# Shaping a minibinder against a STAS/SEC14 domain protein

The surface our binder covers is a patch of helices and adjoining loops on a STAS/SEC14 domain-containing protein from Sandaracinus amylolyticus. It mixes nonpolar side chains with polar and charged ones.

Target sequence: MKLPRRISRYDAENDLLFVDATGIKASTIEMVDAIFDELDALAEKYPGRYAMICWKDVEIGSPAVAAHYGARAAKWNARLAGAVRYAANDPVLRSYIRTEALKHQKSGMRSNLFETYEEALQAVREMRDARKRA

Starting binder, 93 residues: GKKFFKFMSKEELEEYIEELEELLREIERSKDNPESLKIDKDKLVKILKKIFKFSPYSEKHVDIIVEGIREINDKEILKDVARDWLEALEKAQ

Co-folded model of the target and the binder:
Amino acid sequence: MKLPRRISRYDAENDLLFVDATGIKASTIEMVDAIFDELDALAEKYPGRYAMICWKDVEIGSPAVAAHYGARAAKWNARLAGAVRYAANDPVLRSYIRTEALKHQKSGMRSNLFETYEEALQAVREMRDARKRA
Amino acid sequence: GKKFFKFMSKEELEEYIEELEELLREIERSKDNPESLKIDKDKLVKILKKIFKFSPYSEKHVDIIVEGIREINDKEILKDVARDWLEALEKAQ
């Protein structure tokens, strides 16, 4: 299965991986695999970067799909310096994002979920600054 | 986007808002230790299970959320989760 559009790119200006997941309905295992095949390929090409993910209007389907998503996400996140998310509207999804941060917390940052692109970008800058002090 | 609370009455909505507001005040006053955090996590889980009866999500989705909440070891993260649900209810008013 292929995604209806490319969702990710390398942002050379900010030296980060940008993921626009807006409106994705990850309802099947195959859809989740298609998402992470793209994300993994980009992270292999640009290793050790921060990622910023727009979660606006994203839905994840059944518990089995959500579990598969979590497994693929953990492998993907391990390739990154860190990740921040923004614009998630669904309180179920927001809860998942916040509690997932416990597994992948790599900085002094308290939150990995923000409301806007600008807040998320500032958080990446703060994570980079914290790493320099370490 | 999907309407999460489509069958909740105004009275139920106001009730759950009040419950979450009170829980947030309790979390703020709680000692920052595992025993107090567990009590607060259990309270949040009870409130969310009531709310989920009005949601399009299955009980299996509830289990994923509950497992995530039980893994929380930082009361500020627990406050953030509770606040997210409070804001979602307030937007549904």

All structures and changes in binding here are computed, and none is measured. Every substitution is in the binder, and each design is built from and compared with the working design, the best so far.

## 1. p.Ile77Val and p.Trp85Phe

In the binder's fourth helix, Ile77 rests against target Leu102, while Trp85 covers target Pro91 and Val92 and hydrogen-bonds to Ser95. What verdict would you give p.Ile77Val with p.Trp85Phe?

Prediction: Unfavourable; binding goes down. Both replacements keep their nonpolar contacts, but phenylalanine lacks the indole NH and loses the bond to Ser95. That may contribute, although the smaller valine could too. We keep the starting design.

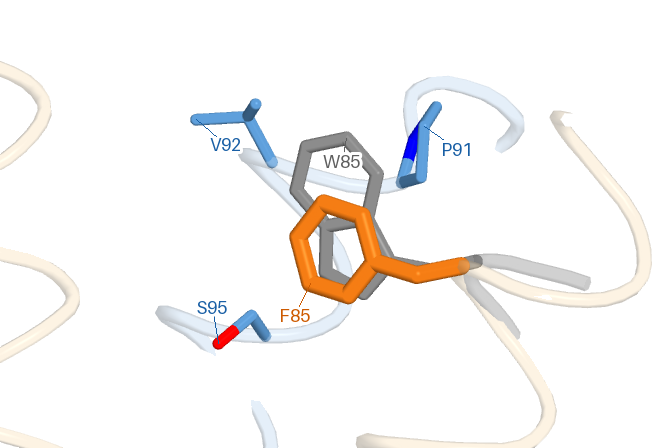
The p.Trp85Phe site beside target Pro91, Val92 and Ser95, with the old side chain gray, the new one orange and target residues blue. The close-ups each come from a single predicted structure, whose polar contacts are dashed; a bond that most other predictions lack is treated as absent in the text.

## 2. p.Phe4His and p.His61Thr

Binder Phe4, in a loop, touches target Val92. His61, in the third helix, meets target Ser62 and Pro63 and hydrogen-bonds to the Gly61 backbone. Do p.Phe4His and p.His61Thr make the binder stick better?

Prediction: No, binding stays roughly where it is. His4 lies against target Asp90 and Pro91, while Thr61 only grazes Val92. New contacts may offset lost ones. Neither substitution is kept.

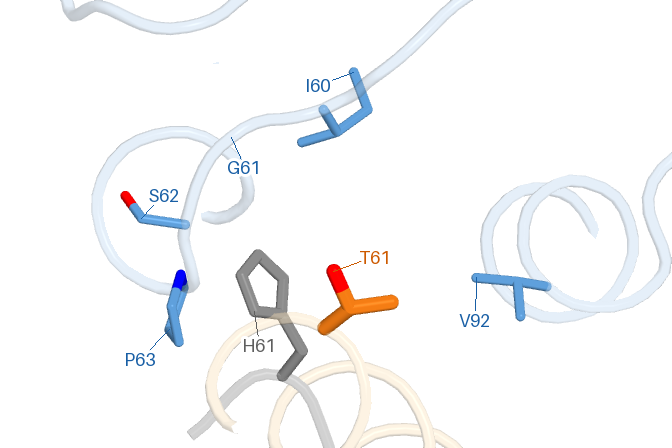
The p.His61Thr site with target Ile60, Gly61, Ser62, Pro63 and Val92.

## 3. p.Phe4Lys and p.Asp84Gln

Binder Phe4 contacts target Val92, and Asp84, in the fourth helix, forms salt bridges with target Arg94 and Arg98. Does pairing p.Phe4Lys with p.Asp84Gln compromise recognition?

Prediction: Yes, severely. No reliable bound arrangement emerges. Neutral glutamine cannot balance the arginines' charge, and lysine is a poor partner for valine, so either could be responsible. We discard both.

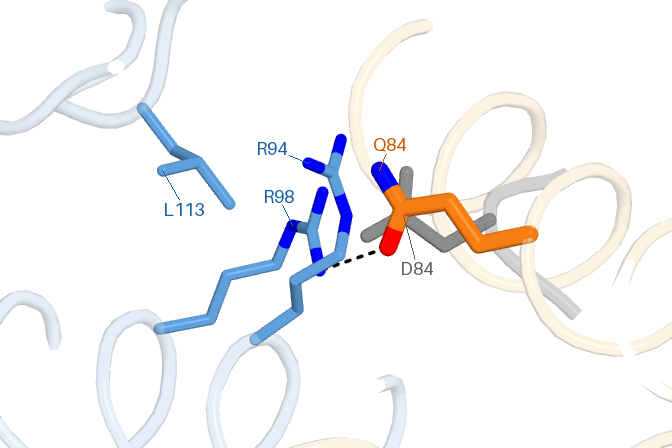
The p.Asp84Gln site with target Arg94, Arg98 and Leu113.

## 4. p.Asn73Ala and p.Asp84Tyr

Binder Asn73, in a loop, just brushes target Leu102, while Asp84 pairs with target Arg94 and Arg98. What would you expect from p.Asn73Ala with p.Asp84Tyr?

Prediction: Expect much weaker binding, probably. The binder's placement becomes uncertain. Since Asn73 offers little contact, suspicion falls on exchanging a compact acid for a bulky, uncharged ring. The working design stands.

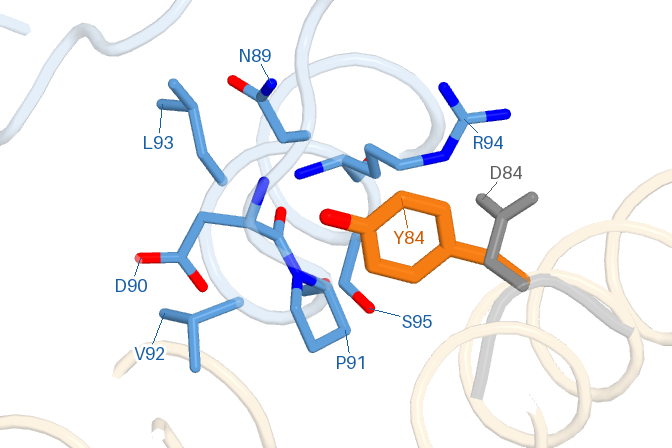
The p.Asp84Tyr variant overlaid on the earlier pose, near target Pro91, Arg94 and Ser95.

## 5. p.Lys2Phe and p.Lys60Leu

Binder Lys2, in the opening loop, has no lasting target contact, and Lys60, in the third helix, leans on target Pro63. What's the verdict on p.Lys2Phe with p.Lys60Leu?

Prediction: Unfavourable, with weaker binding. Phe2 finds no steady partner, and Leu60 still touches Pro63. Elsewhere, binder Ile64 loses Pro63 and Asp84 packs less against target Arg98, so the cost may be indirect. Neither substitution stays.

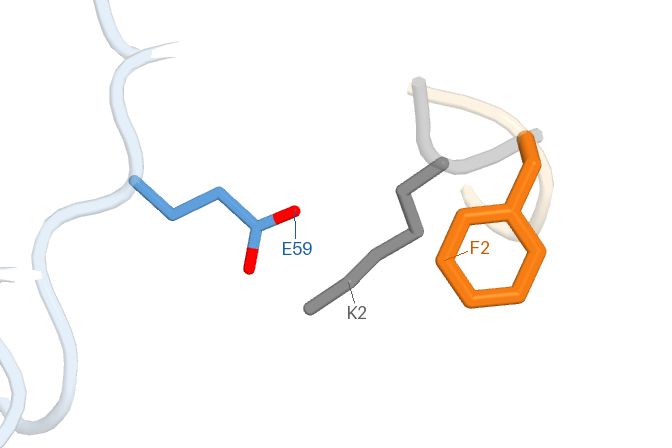
The p.Lys2Phe site with target Glu59.

## 6. p.Gly68Leu and p.Asp84Gln

Binder Gly68, in the third helix, sits at the edge of contact with target Thr99, and Asp84 engages target Arg94 and Arg98. How would you judge p.Gly68Leu with p.Asp84Gln?

Prediction: Unfavourable; binding goes down sharply. No convincing complex forms. Gln84 has now fared badly with different companions, which points toward the missing charge, although leucine might also crowd the space beside Thr99. We drop the pair.

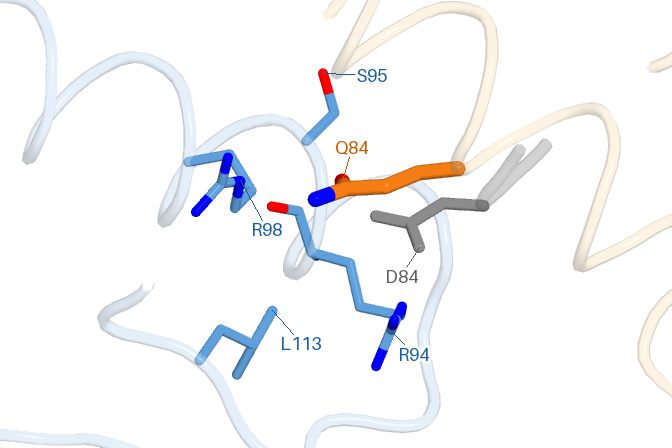
The p.Asp84Gln site with target Arg94, Ser95, Arg98 and Leu113.

## 7. p.Asp80Ala and p.Asp84Asn

One helical turn apart, binder Asp80 pairs with target Arg98 and Arg110, and Asp84 with Arg94 and Arg98. In your view, do p.Asp80Ala and p.Asp84Asn help the binder hold on?

Prediction: No, they make binding far worse. The binder has no dependable position. Asparagine preserves aspartate's size, but together the substitutions remove the acids facing this arginine cluster, the likely cause. We keep both aspartates.

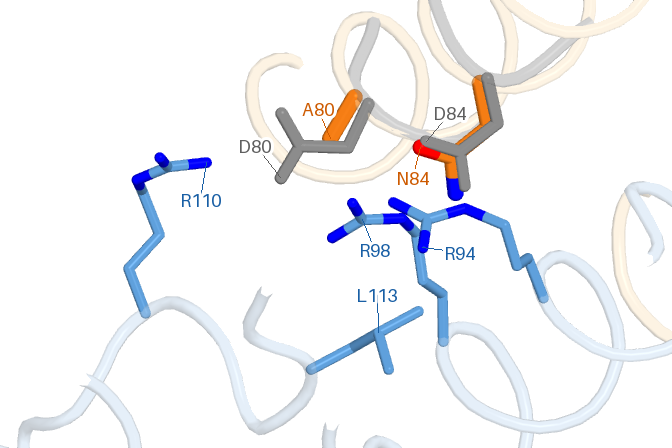
The p.Asp80Ala and p.Asp84Asn variant overlaid on the earlier pose, with target Arg94, Arg98 and Arg110.

## 8. p.Asp80Glu and p.Trp85His

Binder Asp80 meets target Arg98 and Arg110, while Trp85 contacts target Pro91, Val92 and Ser95. Do p.Asp80Glu and p.Trp85His compromise recognition?

Prediction: Yes, recognition is badly compromised. The complex cannot be modelled with confidence. Glutamate preserves the charge, whereas histidine gives up much of tryptophan's nonpolar face, making His85 the likelier but unproven culprit. This design is set aside.

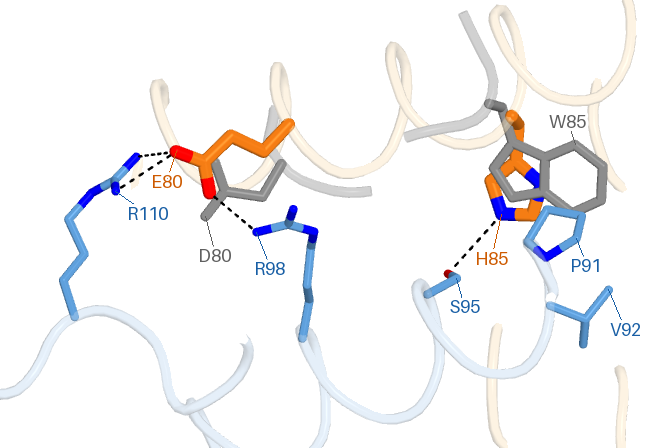
The p.Asp80Glu and p.Trp85His sites with target Pro91, Val92, Ser95, Arg98 and Arg110.

## 9. p.Tyr57Lys and p.Glu71Gln

In the binder's third helix, Tyr57 hydrogen-bonds to target Asp90 and touches Val92, while Glu71 skims target Leu102 and Lys103. What would you expect if p.Tyr57Lys and p.Glu71Gln were applied?

Prediction: Expect stronger binding, probably. Yet Lys57 makes no steady contact and Gln71 remains marginal, so the contacts do not explain the gain. Longer-range attraction between lysine and Asp90 is one possibility. Both substitutions enter the working design.

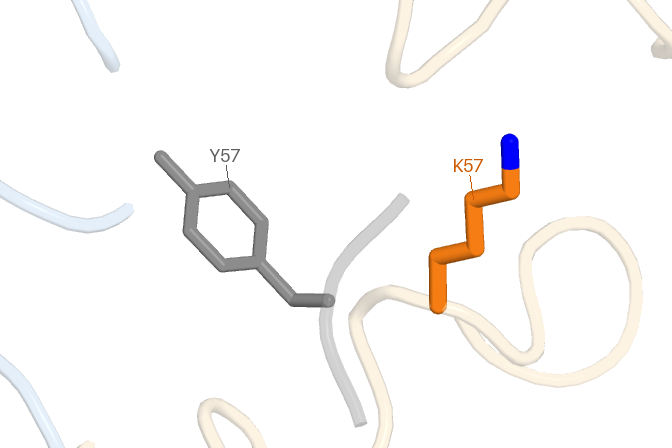
The p.Tyr57Lys site, with the old binder overlaid on the new pose and no target residue near enough to draw.

## 10. p.Ile69Val and p.Asp84Glu

Binder Ile69, in the third helix, lightly touches target Thr99, and Asp84 bridges target Arg94 and Arg98. What's the verdict on p.Ile69Val with p.Asp84Glu?

Prediction: Unfavourable, with far weaker binding. The binder shifts, and Val69 has no steady contact. Glu84 holds Arg98 but loses Arg94, while binder Asp80 and Val81 also leave Arg98. Contacts gained with target Ser95 and Lys103 do not compensate. Charge alone seems insufficient, as the longer acid may upset the spacing. Neither substitution is adopted.

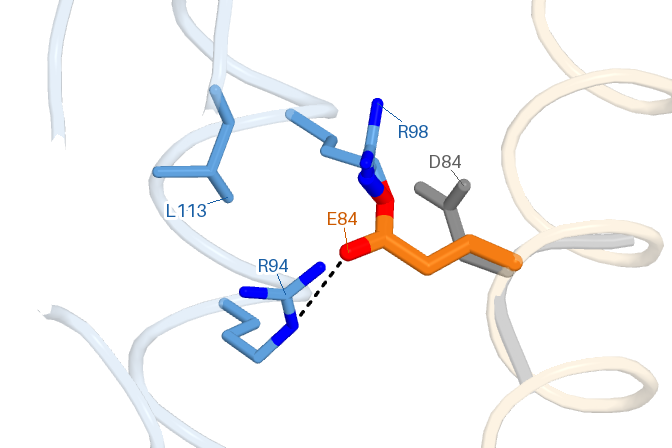
The p.Asp84Glu site with target Arg94, Arg98 and Leu113, the old binder overlaid on the new pose.

## 11. p.Asp84Glu and p.Ala88Ile

Binder Asp84 pairs with target Arg94 and Arg98, and Ala88, a turn further along, sits against target Pro91. What verdict would you give p.Asp84Glu with p.Ala88Ile?

Prediction: Unfavourable; binding falls steeply. No trustworthy pose appears. Both side chains grow at a closely fitting part of the interface and may push the helix away, though we cannot divide the blame. The working design is unchanged.

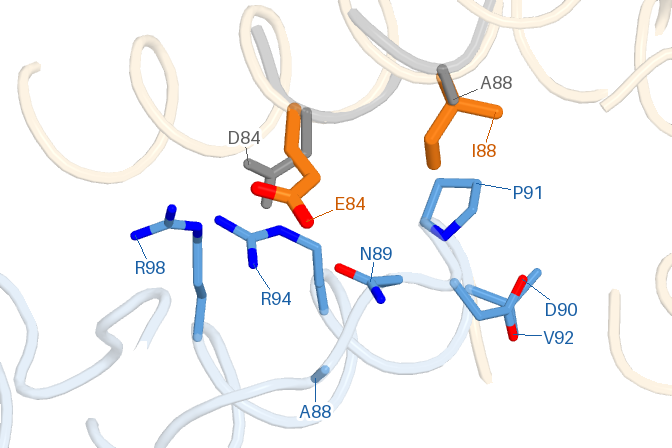
The p.Asp84Glu and p.Ala88Ile variant overlaid on the earlier pose, with target Pro91, Arg94 and Arg98.

## 12. p.His61Ser and p.Asp63Ser

In the working design, binder His61 rests on target Val92, while Asp63, on the same helix, has no regular partner. Would you say p.His61Ser and p.Asp63Ser make the binder stick better?

Prediction: No, they make binding worse. Ser61 scarcely reaches Val92, Ser63 stays unengaged, and binder Ile77 loses target Leu102. Reduced packing may matter, but the earlier design with a small Thr61 held level, so serine's weak preference for helices could also contribute. Both are dropped.

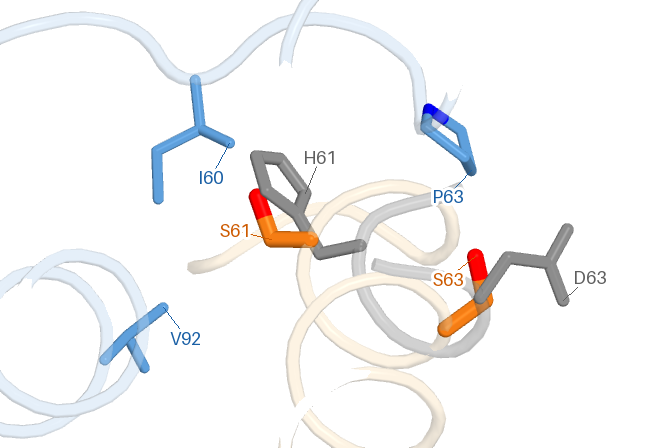
The p.His61Ser and p.Asp63Ser sites with target Ile60, Pro63 and Val92.

## 13. p.Phe4Trp and p.Asp84Thr

Binder Phe4 lies against target Val92, and Asp84 against target Arg94 and Arg98. Does combining p.Phe4Trp with p.Asp84Thr compromise recognition?

Prediction: Yes, greatly. The model offers no credible docking. Tryptophan keeps an aromatic ring, but threonine cannot form salt bridges, which fits the other losses at position 84. We retain the working design.

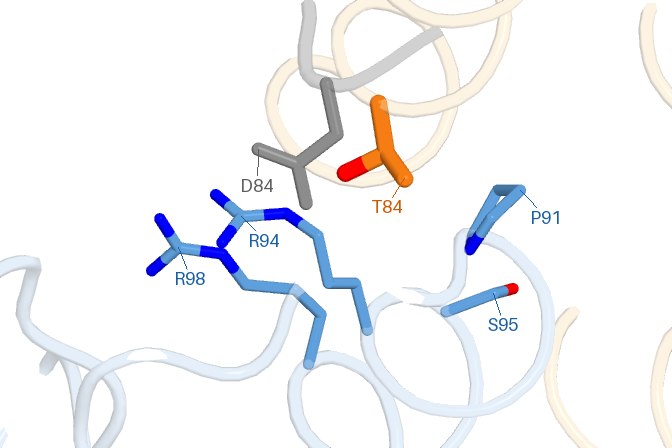
The p.Asp84Thr site with target Pro91, Arg94, Ser95 and Arg98.

## 14. p.Ile64Leu and p.Asp80Glu

Binder Ile64, in the third helix, touches target Pro63, and Asp80 now forms its salt bridge with target Arg98 alone. What would you expect from p.Ile64Leu with p.Asp80Glu?

Prediction: Expect stronger binding, probably. Leu64 nestles among target Ile60, Pro63, Ala66 and Tyr96. Glu80 keeps Arg98 and adds a hydrogen bond to target Ser111. Nearby, binder Phe4, Lys57 and His61 gain contacts with target Asp90, Val92 and Ile60, respectively.

Leucine branches further from the backbone and seems to fit this nonpolar hollow better, while glutamate adds reach. Either or both may supply the gain, and tolerance of Glu80 here strengthens our suspicion of His85 in design 8. Both substitutions join the working design.

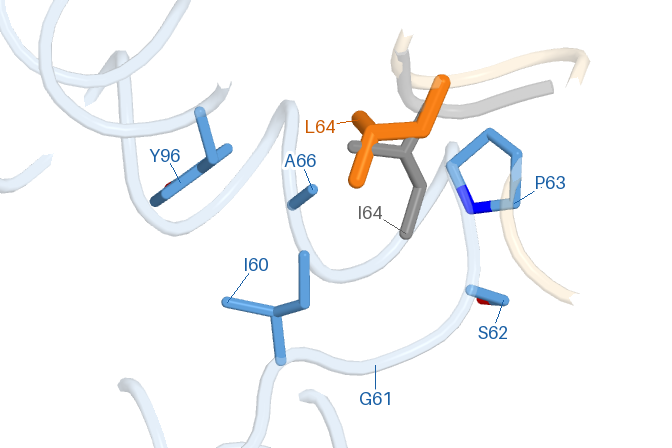
The p.Ile64Leu site with target Ile60, Pro63, Ala66 and Tyr96.

## 15. p.His61Gln and p.Glu67Trp

Binder His61 now touches target Ile60 and Val92 and hydrogen-bonds to the Ile60 backbone. Glu67, on the same helix, has no steady contact. What's the verdict on p.His61Gln with p.Glu67Trp?

Prediction: Unfavourable, with much weaker binding. Gln61 keeps the hydrogen bond but loses the packing, and binder Phe4 and Lys57 leave target Asp90. Trp67 does reach target Pro63, Ala66 and Ala67, and binder Lys91 pairs with target Glu115. These additions apparently cannot replace the original fit, so we keep neither substitution.

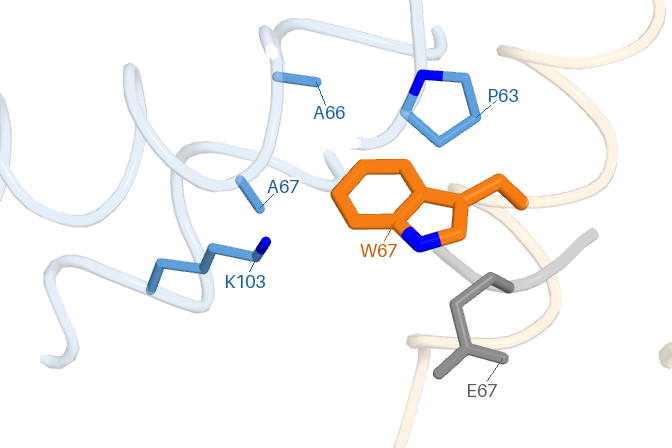
The p.Glu67Trp site with target Pro63, Ala66, Ala67 and Lys103.

## 16. p.Leu64Met and p.Glu80His

Binder Leu64 sits among target Ile60, Pro63, Ala66 and Tyr96, while Glu80 engages target Arg98 and Ser111. How would you rate p.Leu64Met with p.Glu80His?

Prediction: Unfavourable; binding goes down. Met64 loses Ile60, and His80 touches Arg98 without the salt bridge or the bond to Ser111. Binder His61 also trades Ile60 for target Ser62 and Pro63. Poorer shape and lost charge are both plausible causes. Leu64 and Glu80 stay.

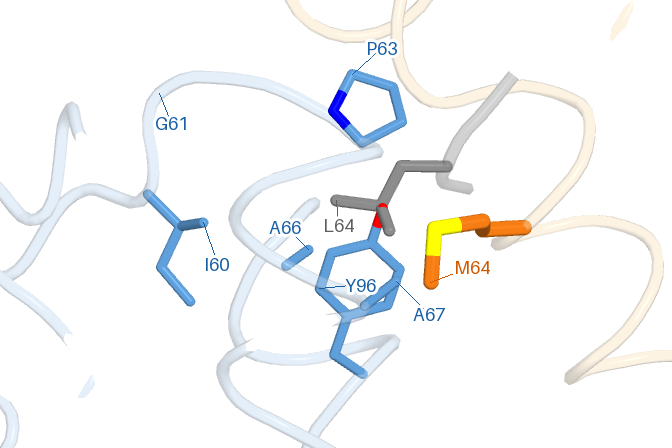
The p.Leu64Met site with target Ile60, Pro63, Ala66 and Tyr96.

## 17. p.Val45Ile and p.His61Gln

Binder Val45, in the second helix, makes no sustained target contact, whereas His61 meets target Ile60 and Val92. Do you think p.Val45Ile and p.His61Gln improve the binder's grip?

Prediction: No, they make binding worse. Neither new side chain holds a steady contact, and binder Phe4 and Lys57 again lose target Asp90. That repetition suggests the histidine ring helps seat its neighbours in this working design. We decline both substitutions.

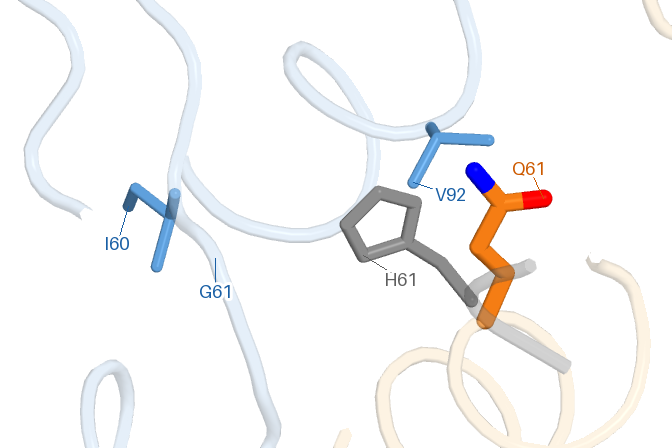
The p.His61Gln site with target Ile60, Gly61 and Val92.

## 18. p.Pro34Lys and p.Asp74Glu

Binder Pro34, in the second helix, has no consistent target partner, and Asp74, in a loop, grazes target Gly108. Do p.Pro34Lys and p.Asp74Glu compromise recognition?

Prediction: No, recognition is essentially unaffected. Lys34 remains unengaged, while Glu74 forms a salt bridge with target Arg110. Such a peripheral pair may gain little because water competes for the charges. Neither substitution is carried forward.

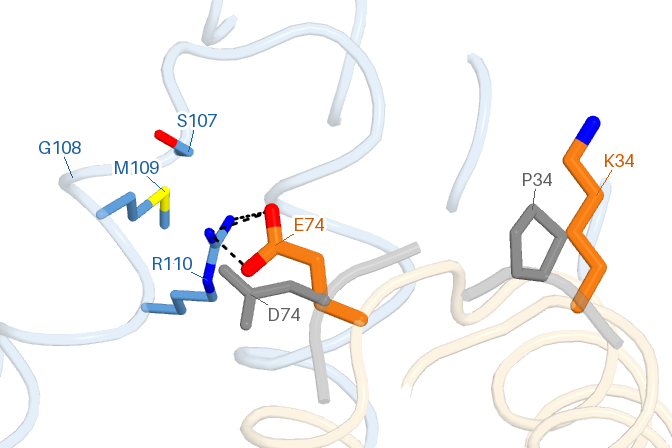
The p.Asp74Glu and p.Pro34Lys substitutions, shown with target Ser107, Gly108, Met109 and Arg110.

## What this target wants from a binder

The best overall is design 14, carrying p.Tyr57Lys, p.Ile64Leu, p.Glu71Gln and p.Asp80Glu. It is predicted to bind far better than the start, with a confidently modelled interface.

Final sequence: GKKFFKFMSKEELEEYIEELEELLREIERSKDNPESLKIDKDKLVKILKKIFKFSPKSEKHVDLIVEGIRQINDKEILKEVARDWLEALEKAQ

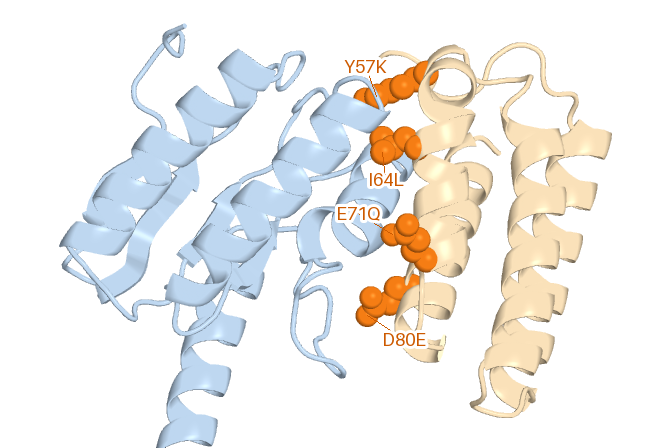
The final complex, with the target pale blue, the binder pale orange and side chains that differ from the start as orange spheres.

The predictions favour acids facing the target's arginines: a short aspartate at binder position 84 for Arg94 and Arg98, and glutamate at 80 for Arg98 and Ser111. Every design replacing Asp84 fares far worse, even with glutamate, although each also carries another substitution.

Around target Pro91 and Val92, they favour close packing by binder Phe4, Ile65 and the small Ala88, with Trp85 also hydrogen-bonding to target Ser95. Leucine at binder position 64 suits the hollow beside target Tyr96, and His61 offers target Ile60 both a ring and a backbone hydrogen bond. At the edges of the final model, binder Lys57 forms a salt bridge with target Asp90, and Gln71 hydrogen-bonds to target Lys103.

The predictions argue against neutralising the binder's acids at 80 and 84, lengthening Asp84, shrinking Trp85 or exchanging His61 for glutamine. Extra peripheral contacts bring no expected gain in these designs, so the modelled advantage lies in preserving the central fit.